# Design review: a nanobody against a Paracoccus Hpt domain-containing protein

Target, an Hpt domain-containing protein from Paracoccus: MTRISVLTVSEAARIDVQRLEQIIQELGEIAAGQIIGMALEQMALTLHRTVSAFQRGDPGMIVAHADKLSRLAWQMGMVTLTAVAIDVGACAERQDYTALAATVGRLERIGNHSLTELWDLRETP

Starting nanobody: QVQLQESGGGLVQAGGSLRLSCAASGSTSSIIGMGWYRQAPGKEREFVAAIFSSGVTNYADSVKGRFTISRDNAKNTVYLQMNSLKPEDTAVYYCAVKTRGNWLKIYWGQGTQVTVSS

Structure prediction before any mutation:
């Protein structure tokens, strides 16, 4: 089935579009746009800070930034990014540095993909 | 109201370099990010790179390591440095801007042609 190959990419960075549509319905297009745009900026910044904290070897800051990133991602319907950010935080908390390095790598890939998809999202009639 | 003007396109041999520029004017205070898309003949417009107001950059996998996006905040201008160009990079390149107040809309430039000859 053609959807399966597209779903493989979507499954790697799944977004709950109904959550975004719900925000627009509740607040209107202009107010929702401001909130979603601010969240996009904050997710990009927090993703960068999580990776930077890993590079500096600062596990307390990894946990803090990953936790913030997971909450932002959840609010915006970024299901896969949420899960990966939680995993990063858990790896950092238990000091599993081999798993942490692998999951931070996945966080960068999924984070960049998710931010690009949110950036590219456009309402069609 | 954001108006975009691209420049820097042209004809270049494979392996060469080009630098694209996009100047934004009008209501620029609400810009949350600037970026580039491209469209080759017979293909859909595709994402190339973006730089957010925070300074964070994202790239399509096909251009990572060869293209660099940067921004001059004082001039509201984004640049795309394209190195190691391949014939597959041939496309019209479009500047793209998103604003905070209308995030579901991409403001587009008119495009600049990039042609990479073998």
């Amino acid at each position: 089935m053609t959807r399966i190959s597209v779903l493989t990419v979507s499954e790697a960075a799944r977004i709950d579009v109904q959550r975004l549509e719900q925000i627009i319905q509740e607040l209107g297009e202009i107010a929702a746009g401001q909130i979603i745009g601010m969240a996009l900026e904050q997710m990009a910044l927090t993703l960068h800070r999580t990776v930077s904290a890993f590079q500096r070897g600062d596990p307390g800051m990894i946990v803090a930034h990953a936790d913030k990133l997971s909450r932002l991602a959840w609010q915006m319907g970024m299901v896969t990014l949420t899960a990966v950010a939680i995993d990063v935080g858990a790896c950092a908390e238990r000091q599993d540095y081999t798993a942490l390095a692998a999951t931070v790598g996945r966080l960068e890939r999924i984070g960049n993909h998710s931010l690009t998809e949110l950036w590219d999202l456009r309402e069609t009639p | 109201q954001v108006q975009l003007q691209e420049s820097g396109g042209g004809l270049v041999q494979a392996g060469g370099s080009l630098r694209l520029s996009c100047a934004a004017s009008g209501s620029t205070s609400s810009i949350i990010g600037m970026g580039w898309y491209r469209q080759a003949p017979g293909k859909e417009r595709e994402f190339v790179a973006a730089i957010f107001s925070s300074g964070v950059t994202n790239y399509a996998d096909s251009v990572k390591g060869r293209f660099t996006i940067s921004r001059d905040n004082a001039k509201n201008t984004v640049y795309l440095q394209m190195n190691s160009l391949k014939p597959e990079d041939t496309a019209v390149y479009y500047c793209a801007v998103k604003t905070r107040g209308n995030w579901l809309k991409i403001y587009w430039g008119q495009g600049t042609q990039v042609t990479v000859s073998s």

The site is mostly helical, drawing on target residues from Ile24 to His48 and from Asn112 to Arg122. The nanobody meets it with all three binding loops (CDR1, CDR2 and CDR3) and its framework residues Tyr37 and Phe47. Every structure and outcome here comes from computation, not from an assay.

Each step applies swaps to the baseline, the best design so far. Numbering is sequential along each chain, and residues belong to the binder unless marked as the target's.

## 1. Gly101Ile, Trp103Phe

In CDR3, Gly101 grazes target Ile30 and Gln34, while Trp103 rests on target Gly33, Ile36, Leu118 and Leu121. Relative to the baseline, the swaps make the predicted interaction stronger, and both carry forward.

Phe103 gives up target Leu118 but adds target Gly37 and Leu40. Ile101 makes no lasting contact, and Arg100 loses its backbone hydrogen bond to target Gln34. The smaller ring may fit better against the helix where glycines leave room, though neither swap is tested alone.

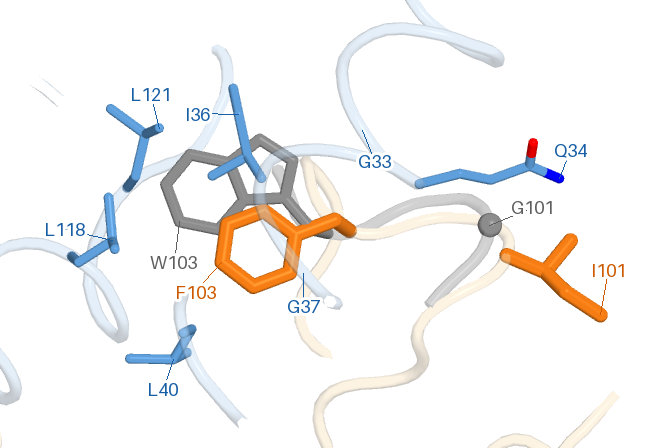
Trp103Phe and Gly101Ile near target Gly33, Gly37 and Leu40, with old side chains gray, new ones orange and target residues blue. The close-ups each come from a single predicted structure, whose polar contacts are dashed; the text goes by what most predictions agree on, which may be fewer bonds.

## 2. Phe52Asp, Tyr59Lys, Arg100Gln

In CDR2, Phe52 touches target Leu40, Ala44 and Trp119, and Tyr59 has no steady partner. CDR3's Arg100 forms a salt bridge with target Glu41. Predicted binding moves sharply downward, and the baseline stays.

The variant cannot be placed reliably. Likely costs are a charge in a hydrophobic patch and the loss of an ion pair.

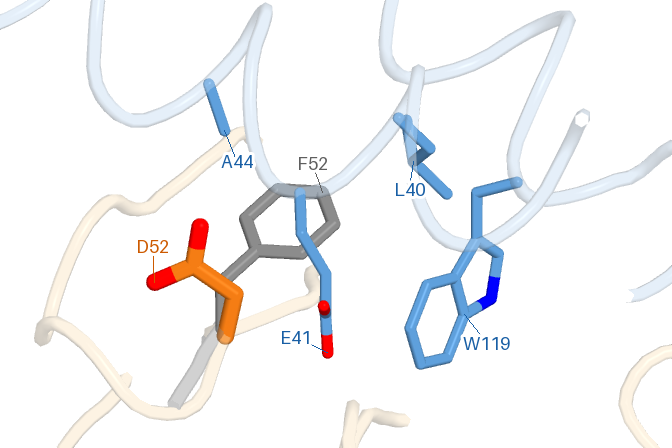
Phe52Asp laid onto the baseline pose, beside target Leu40, Ala44 and Trp119.

## 3. Ile32Arg, Lys98Arg

CDR1's Ile32 touches target Glu41. CDR3's Lys98 lies against target Trp119 and hydrogen-bonds to the backbone of target Trp119 and Leu121. The swaps yield a looser predicted binder and are dropped.

Arg98 keeps those contacts, while Arg32 pairs with target Glu41 and touches target Gly37 and Met38. However, Phe103 leaves target Leu121, and Leu104 loses a backbone hydrogen bond to target Glu123. A new salt bridge evidently need not bring a net gain.

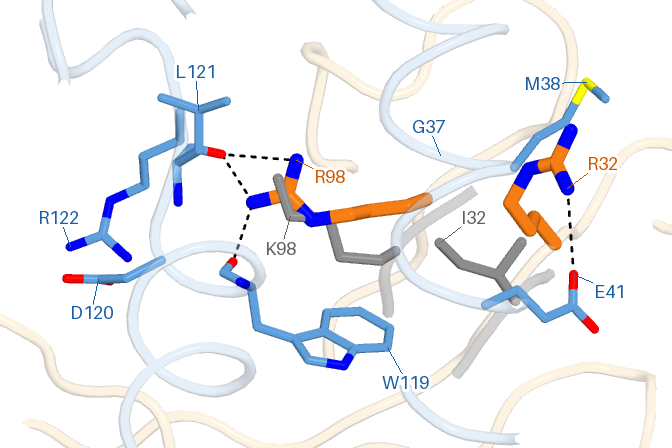
Lys98Arg and Ile32Arg with target Met38, Glu41 and Trp119.

## 4. Gly33Leu, Val56Phe

CDR1's Gly33 brushes target Trp119, and CDR2's Val56 meets target Ala44 and His48. The variant is modelled as a severely compromised binder and is set aside.

Leu33 reaches target Leu40 and Trp119, and Phe56 adds target Leu115. Yet target Trp119 loses its contact with Phe52 and its hydrogen bond from Lys98, suggesting that the added bulk displaces better partners.

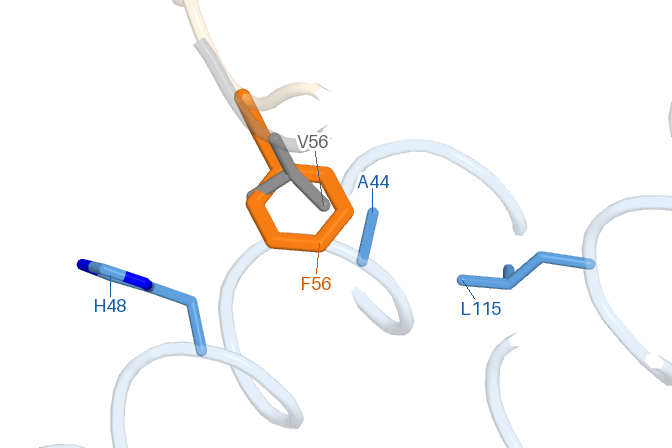
Val56Phe with target Ala44, His48 and Leu115.

## 5. Phe103Ile, Leu104Val

Phe103 covers target Gly33, Ile36, Gly37, Leu40 and Leu121. Leu104 touches target Ile24, Glu29, Leu121 and Glu123. The swaps leave the predicted interaction about as strong as the baseline's and are not kept.

Ile103 loses target Gly37 and Leu40, while Val104 trades target Ile24 and Glu29 for target Ile4 and Arg122. This patch seems to tolerate other branched hydrophobic side chains.

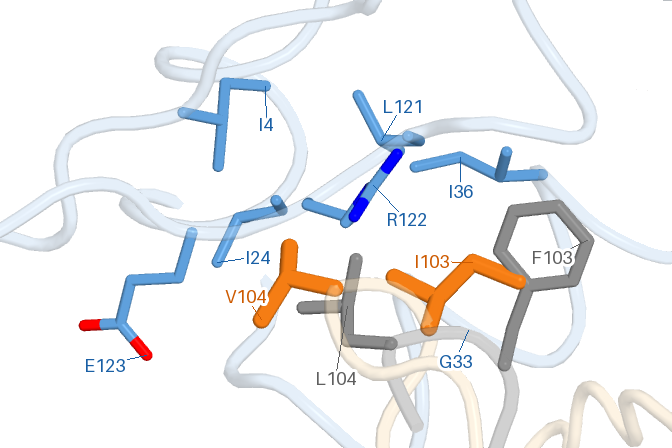
Leu104Val and Phe103Ile with target Ile4, Ile36 and Leu121.

## 6. Tyr59Asn, Ala96Pro, Phe103Ala

Tyr59 lacks a steady contact, CDR3's Ala96 skims target Trp119, and Phe103 covers the patch around target Ile36. Predicted binding goes down, so the baseline stands.

Ala103 retains only target Gly33, while Asn59 and Pro96 make marginal contacts. Lost hydrophobic coverage is a plausible cause, although proline may also strain the loop.

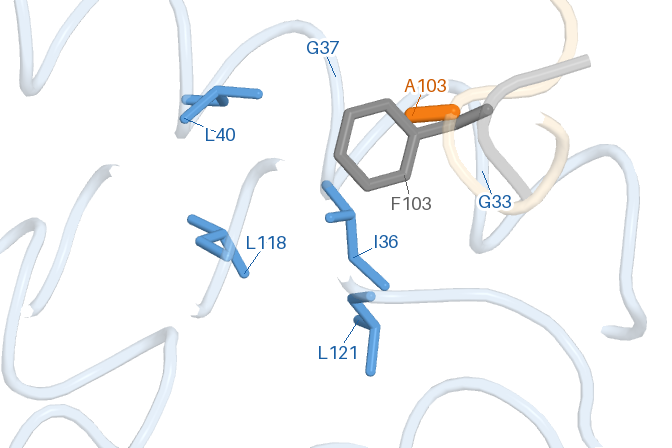
Phe103Ala with target Gly33, Ile36 and Leu40.

## 7. Phe103Asn, Leu104Asn

These neighbors together cover target Ile24, Ile36, Leu40 and Leu121, among others. The swaps yield a far looser predicted binder and are discarded.

No dependable arrangement emerges. Compared with step 5, this suggests that polarity is the trouble: burying amides against hydrocarbon leaves their hydrogen bonds unsatisfied.

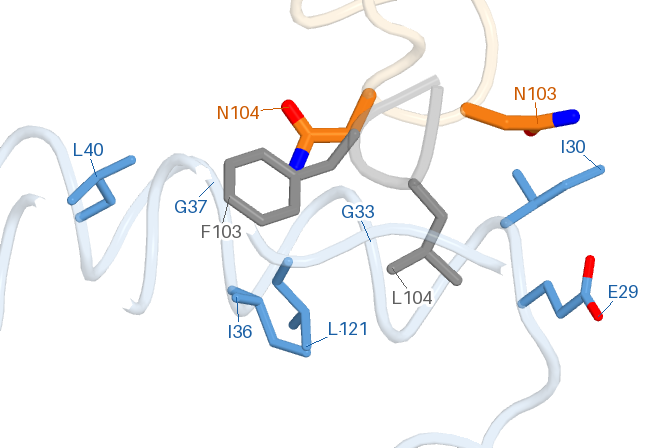
Leu104Asn and Phe103Asn laid onto the baseline pose, near target Ile36, Leu40 and Leu121.

## 8. Ile32Phe, Gly35Lys, Lys98Glu

Ile32 contacts target Glu41, CDR1's Gly35 grazes target Trp119, and Lys98 bonds to the target backbone. The variant behaves in prediction as a badly weakened binder and is dropped.

Its placement is uncertain. Glutamate cannot donate lysine's hydrogen bonds, and Lys35 may crowd target Trp119, but the effects cannot be separated.

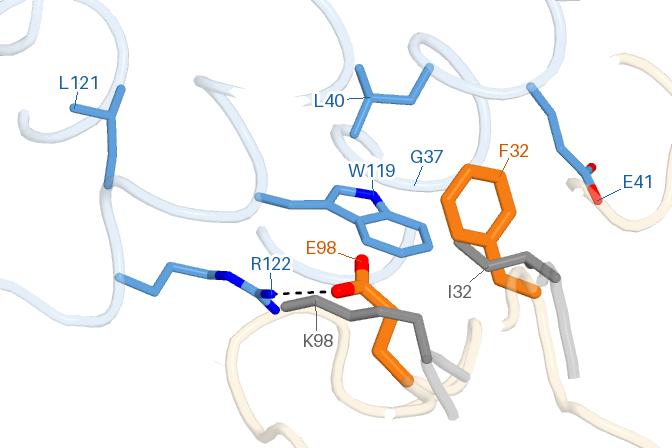
Ile32Phe and Lys98Glu with target Glu41, Trp119 and Leu121.

## 9. Gly35Glu, Leu104Tyr

Gly35 borders target Trp119, and Leu104 sits against target Ile24, Glu29, Leu121 and Glu123. The swaps make the predicted interaction much weaker, leaving the baseline unchanged.

There is no trustworthy complex to inspect. A buried charge at 35 or an oversized ring at 104 could be responsible.

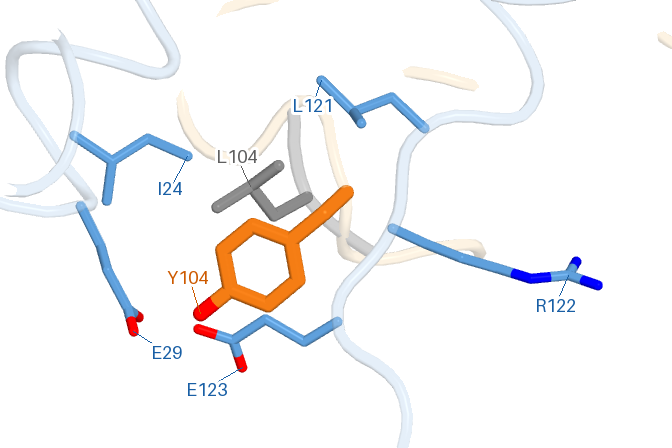
Leu104Tyr laid onto the baseline pose, near target Ile24, Glu29 and Leu121.

## 10. Ser54Asn, Asn58Leu

In CDR2, Ser54 brushes target Leu45, and Asn58 hydrogen-bonds to target Thr116 and the backbone of target Asn112. Predicted binding moves sharply upward, and both swaps join the baseline.

Asn54 bonds to the backbone of target Glu41, Leu58 lies against target Asn112 and Leu115, and Tyr59 gains a backbone hydrogen bond to target Asn112. The pair probably adds hydrophobic burial while replacing the hydrogen bonds it gives up.

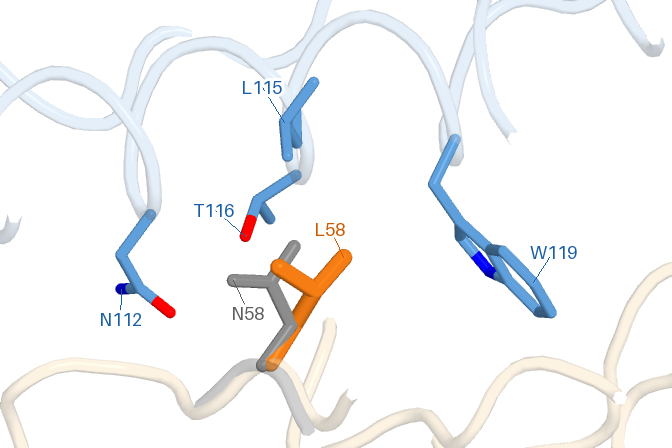
Asn58Leu with target Asn112, Leu115 and Thr116.

## 11. Gly35His, Ile101Leu

Gly35 lightly touches target Trp119, as Ile101 does target Ile30 and Gln34. The swaps yield a much looser predicted binder and are not adopted.

Leu101 stays peripheral. His35 presses against target Trp119, which loses contact with Phe47, Ala50 and Phe52. Glycine probably leaves space that the tryptophan needs.

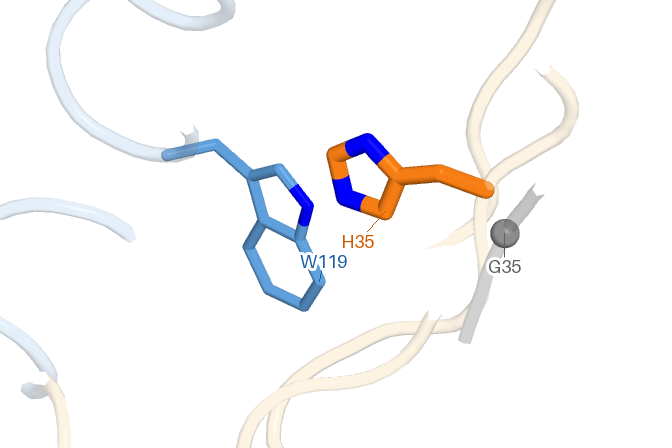
Gly35His beside target Trp119.

## 12. Ile32Leu, Ser53Asp, Lys98Arg

Ile32 touches target Glu41, CDR2's Ser53 has no stable partner, and Lys98 bonds to the backbone of target Trp119 and Leu121. The variant is modelled as an improved binder and becomes the baseline.

Leu32 shifts to target Gly37, Asp53 grazes target Glu41, and Arg98 preserves lysine's bonds. Leu58, Phe103 and Leu104 each shed an interaction, so the contacts do not explain the gain. The losses at 103 and 104 also occur in step 3, as does Lys98Arg, which points to position 32 or 53, or the changed baseline, as the difference.

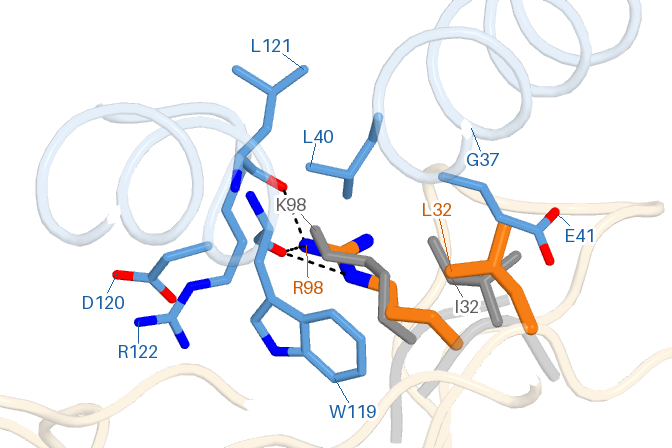
Lys98Arg and Ile32Leu with target Gly37, Glu41 and Trp119.

## 13. Phe52Pro, Phe103Pro

Phe52 meets target Leu40, Ala44 and Trp119, while Phe103 meets target Gly33, Ile36, Gly37 and Leu40. Relative to the baseline, the swaps make the predicted interaction far weaker, and both rings stay.

Pro52 touches target Glu41 and Trp119, Pro103 touches target Ile30 and Gly33, and Arg100 loses its salt bridge. Proline likely both reduces coverage and reshapes the loops.

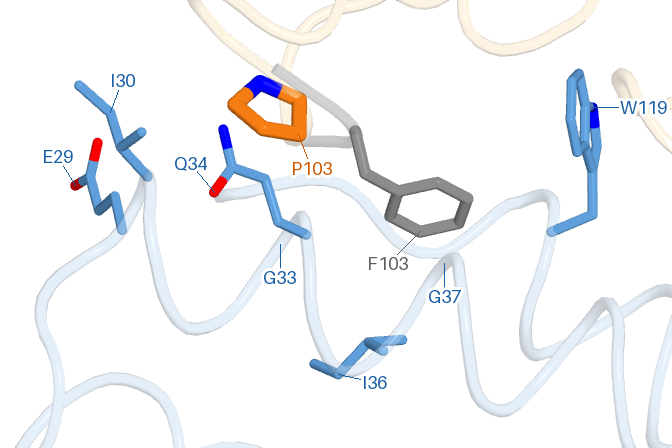
Phe103Pro with target Ile30, Gly33 and Ile36.

## 14. Tyr59Asn, Ile101Thr

Tyr59 bonds through its backbone to target Asn112, and Ile101 skims target Ile30 and Gln34. Predicted binding shows no clear movement, and the baseline is retained.

The contacts persist, as might be expected for a backbone bond and a peripheral side chain. In hindsight, Tyr59Asn looks the least likely cause of the decline in step 6.

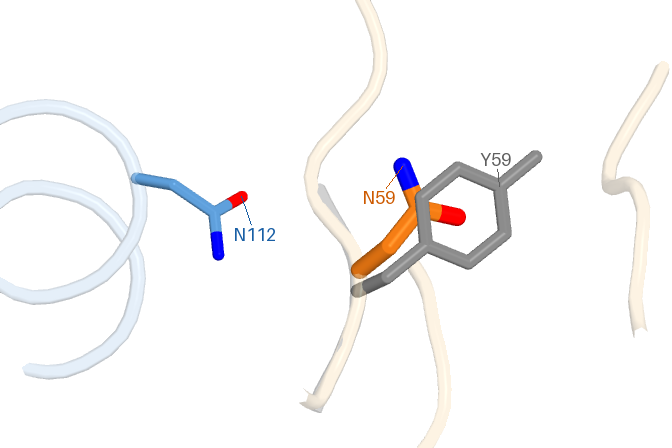
Tyr59Asn beside target Asn112.

## 15. Ala50Met, Phe52Thr, Leu104Ala

CDR2's Ala50 and Phe52 both contact target Trp119, and Leu104 now touches target Ile24, Glu29, Gly33 and Leu121. The swaps yield a far looser predicted binder and are dropped.

The binding geometry is unresolved. Methionine may crowd the tryptophan, while the smaller residues probably give up hydrophobic contact.

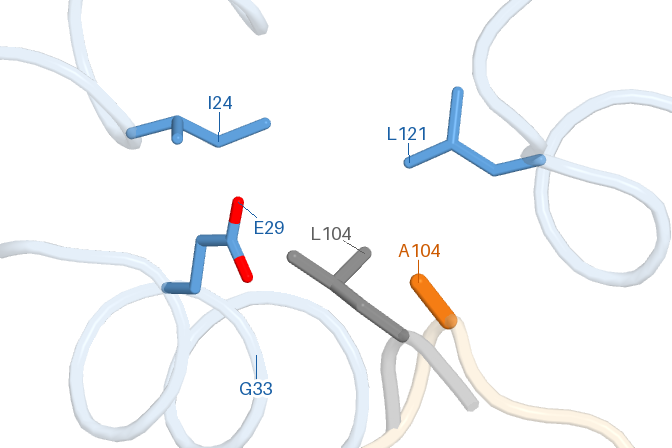
Leu104Ala laid onto the baseline pose, near target Ile24, Glu29 and Leu121.

## 16. Leu32Asn, Tyr59Leu

Leu32 rests on target Gly37, and the Tyr59 backbone bonds to target Asn112. The variant is predicted to be a compromised binder and is not kept.

Leu59 preserves the backbone bond, while Asn32 exchanges packing for a hydrogen bond to target Glu41. As in step 3, a polar residue at 32 may cost more in lost hydration than its bond returns, though it is never tested alone.

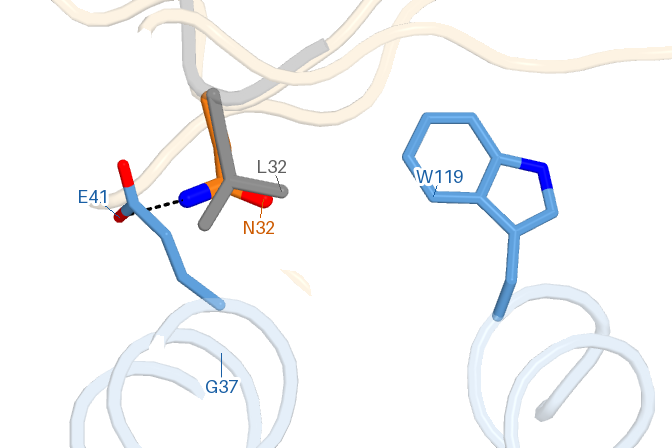
Leu32Asn with target Gly37, Glu41 and Trp119.

## 17. Ala50Trp, Arg98Phe

Both residues touch target Trp119, and Arg98 bonds to the backbone of target Trp119 and Leu121. The swaps make the predicted interaction much weaker, so the baseline holds.

The variant has no reliable placement. Trp50 probably overfills the space beside the target's tryptophan, and a phenyl ring cannot replace arginine's hydrogen bonds.

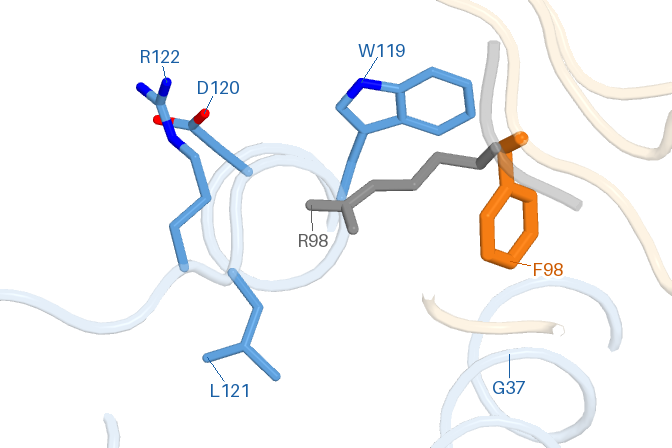
Arg98Phe laid onto the baseline pose, near target Trp119 and Leu121.

## The resulting design

The best design is the baseline set in step 12: QVQLQESGGGLVQAGGSLRLSCAASGSTSSILGMGWYRQAPGKEREFVAAIFDNGVTLYADSVKGRFTISRDNAKNTVYLQMNSLKPEDTAVYYCAVRTRINFLKIYWGQGTQVTVSS

It carries Ile32Leu, Ser53Asp, Ser54Asn, Asn58Leu, Lys98Arg, Gly101Ile and Trp103Phe. Its interface is confidently modelled, and its predicted binding is far better than the starting nanobody's.

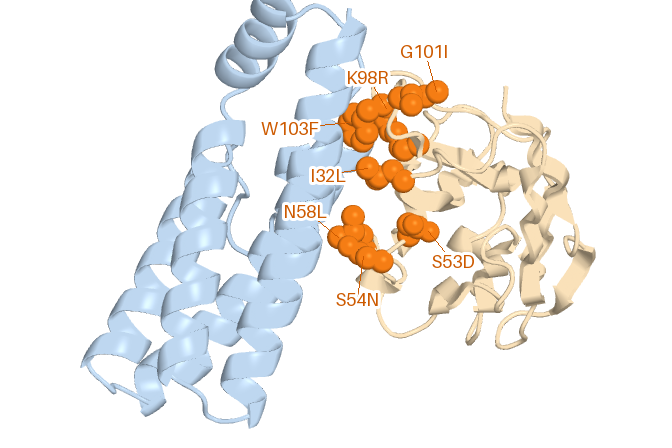
The final complex, with the target pale blue, the binder pale orange and changed side chains as orange spheres.

## What this target wants

The predictions favor an uncrowded seat for target Trp119, lined by Phe47, Ala50 and Phe52, with hydrogen bonds from Tyr37 and from lysine or arginine at 98. They also favor medium to large hydrophobic residues at 103 and 104, such as phenylalanine and leucine, over the patch around target Ile24 and Ile36.

Asn54 and Leu58 together give the largest predicted gain. Leucine at 32 accompanies another, and Arg100 supplies the salt bridge to target Glu41. The side chains at 59 and 101 appear more forgiving.

The predictions disfavor added bulk at 33, 35 or 50, polar residues at 32, 52, 103 or 104, proline in place of the contacting rings, and loss of the donor at 98. Because every step combines swaps, these preferences remain inferences about individual positions.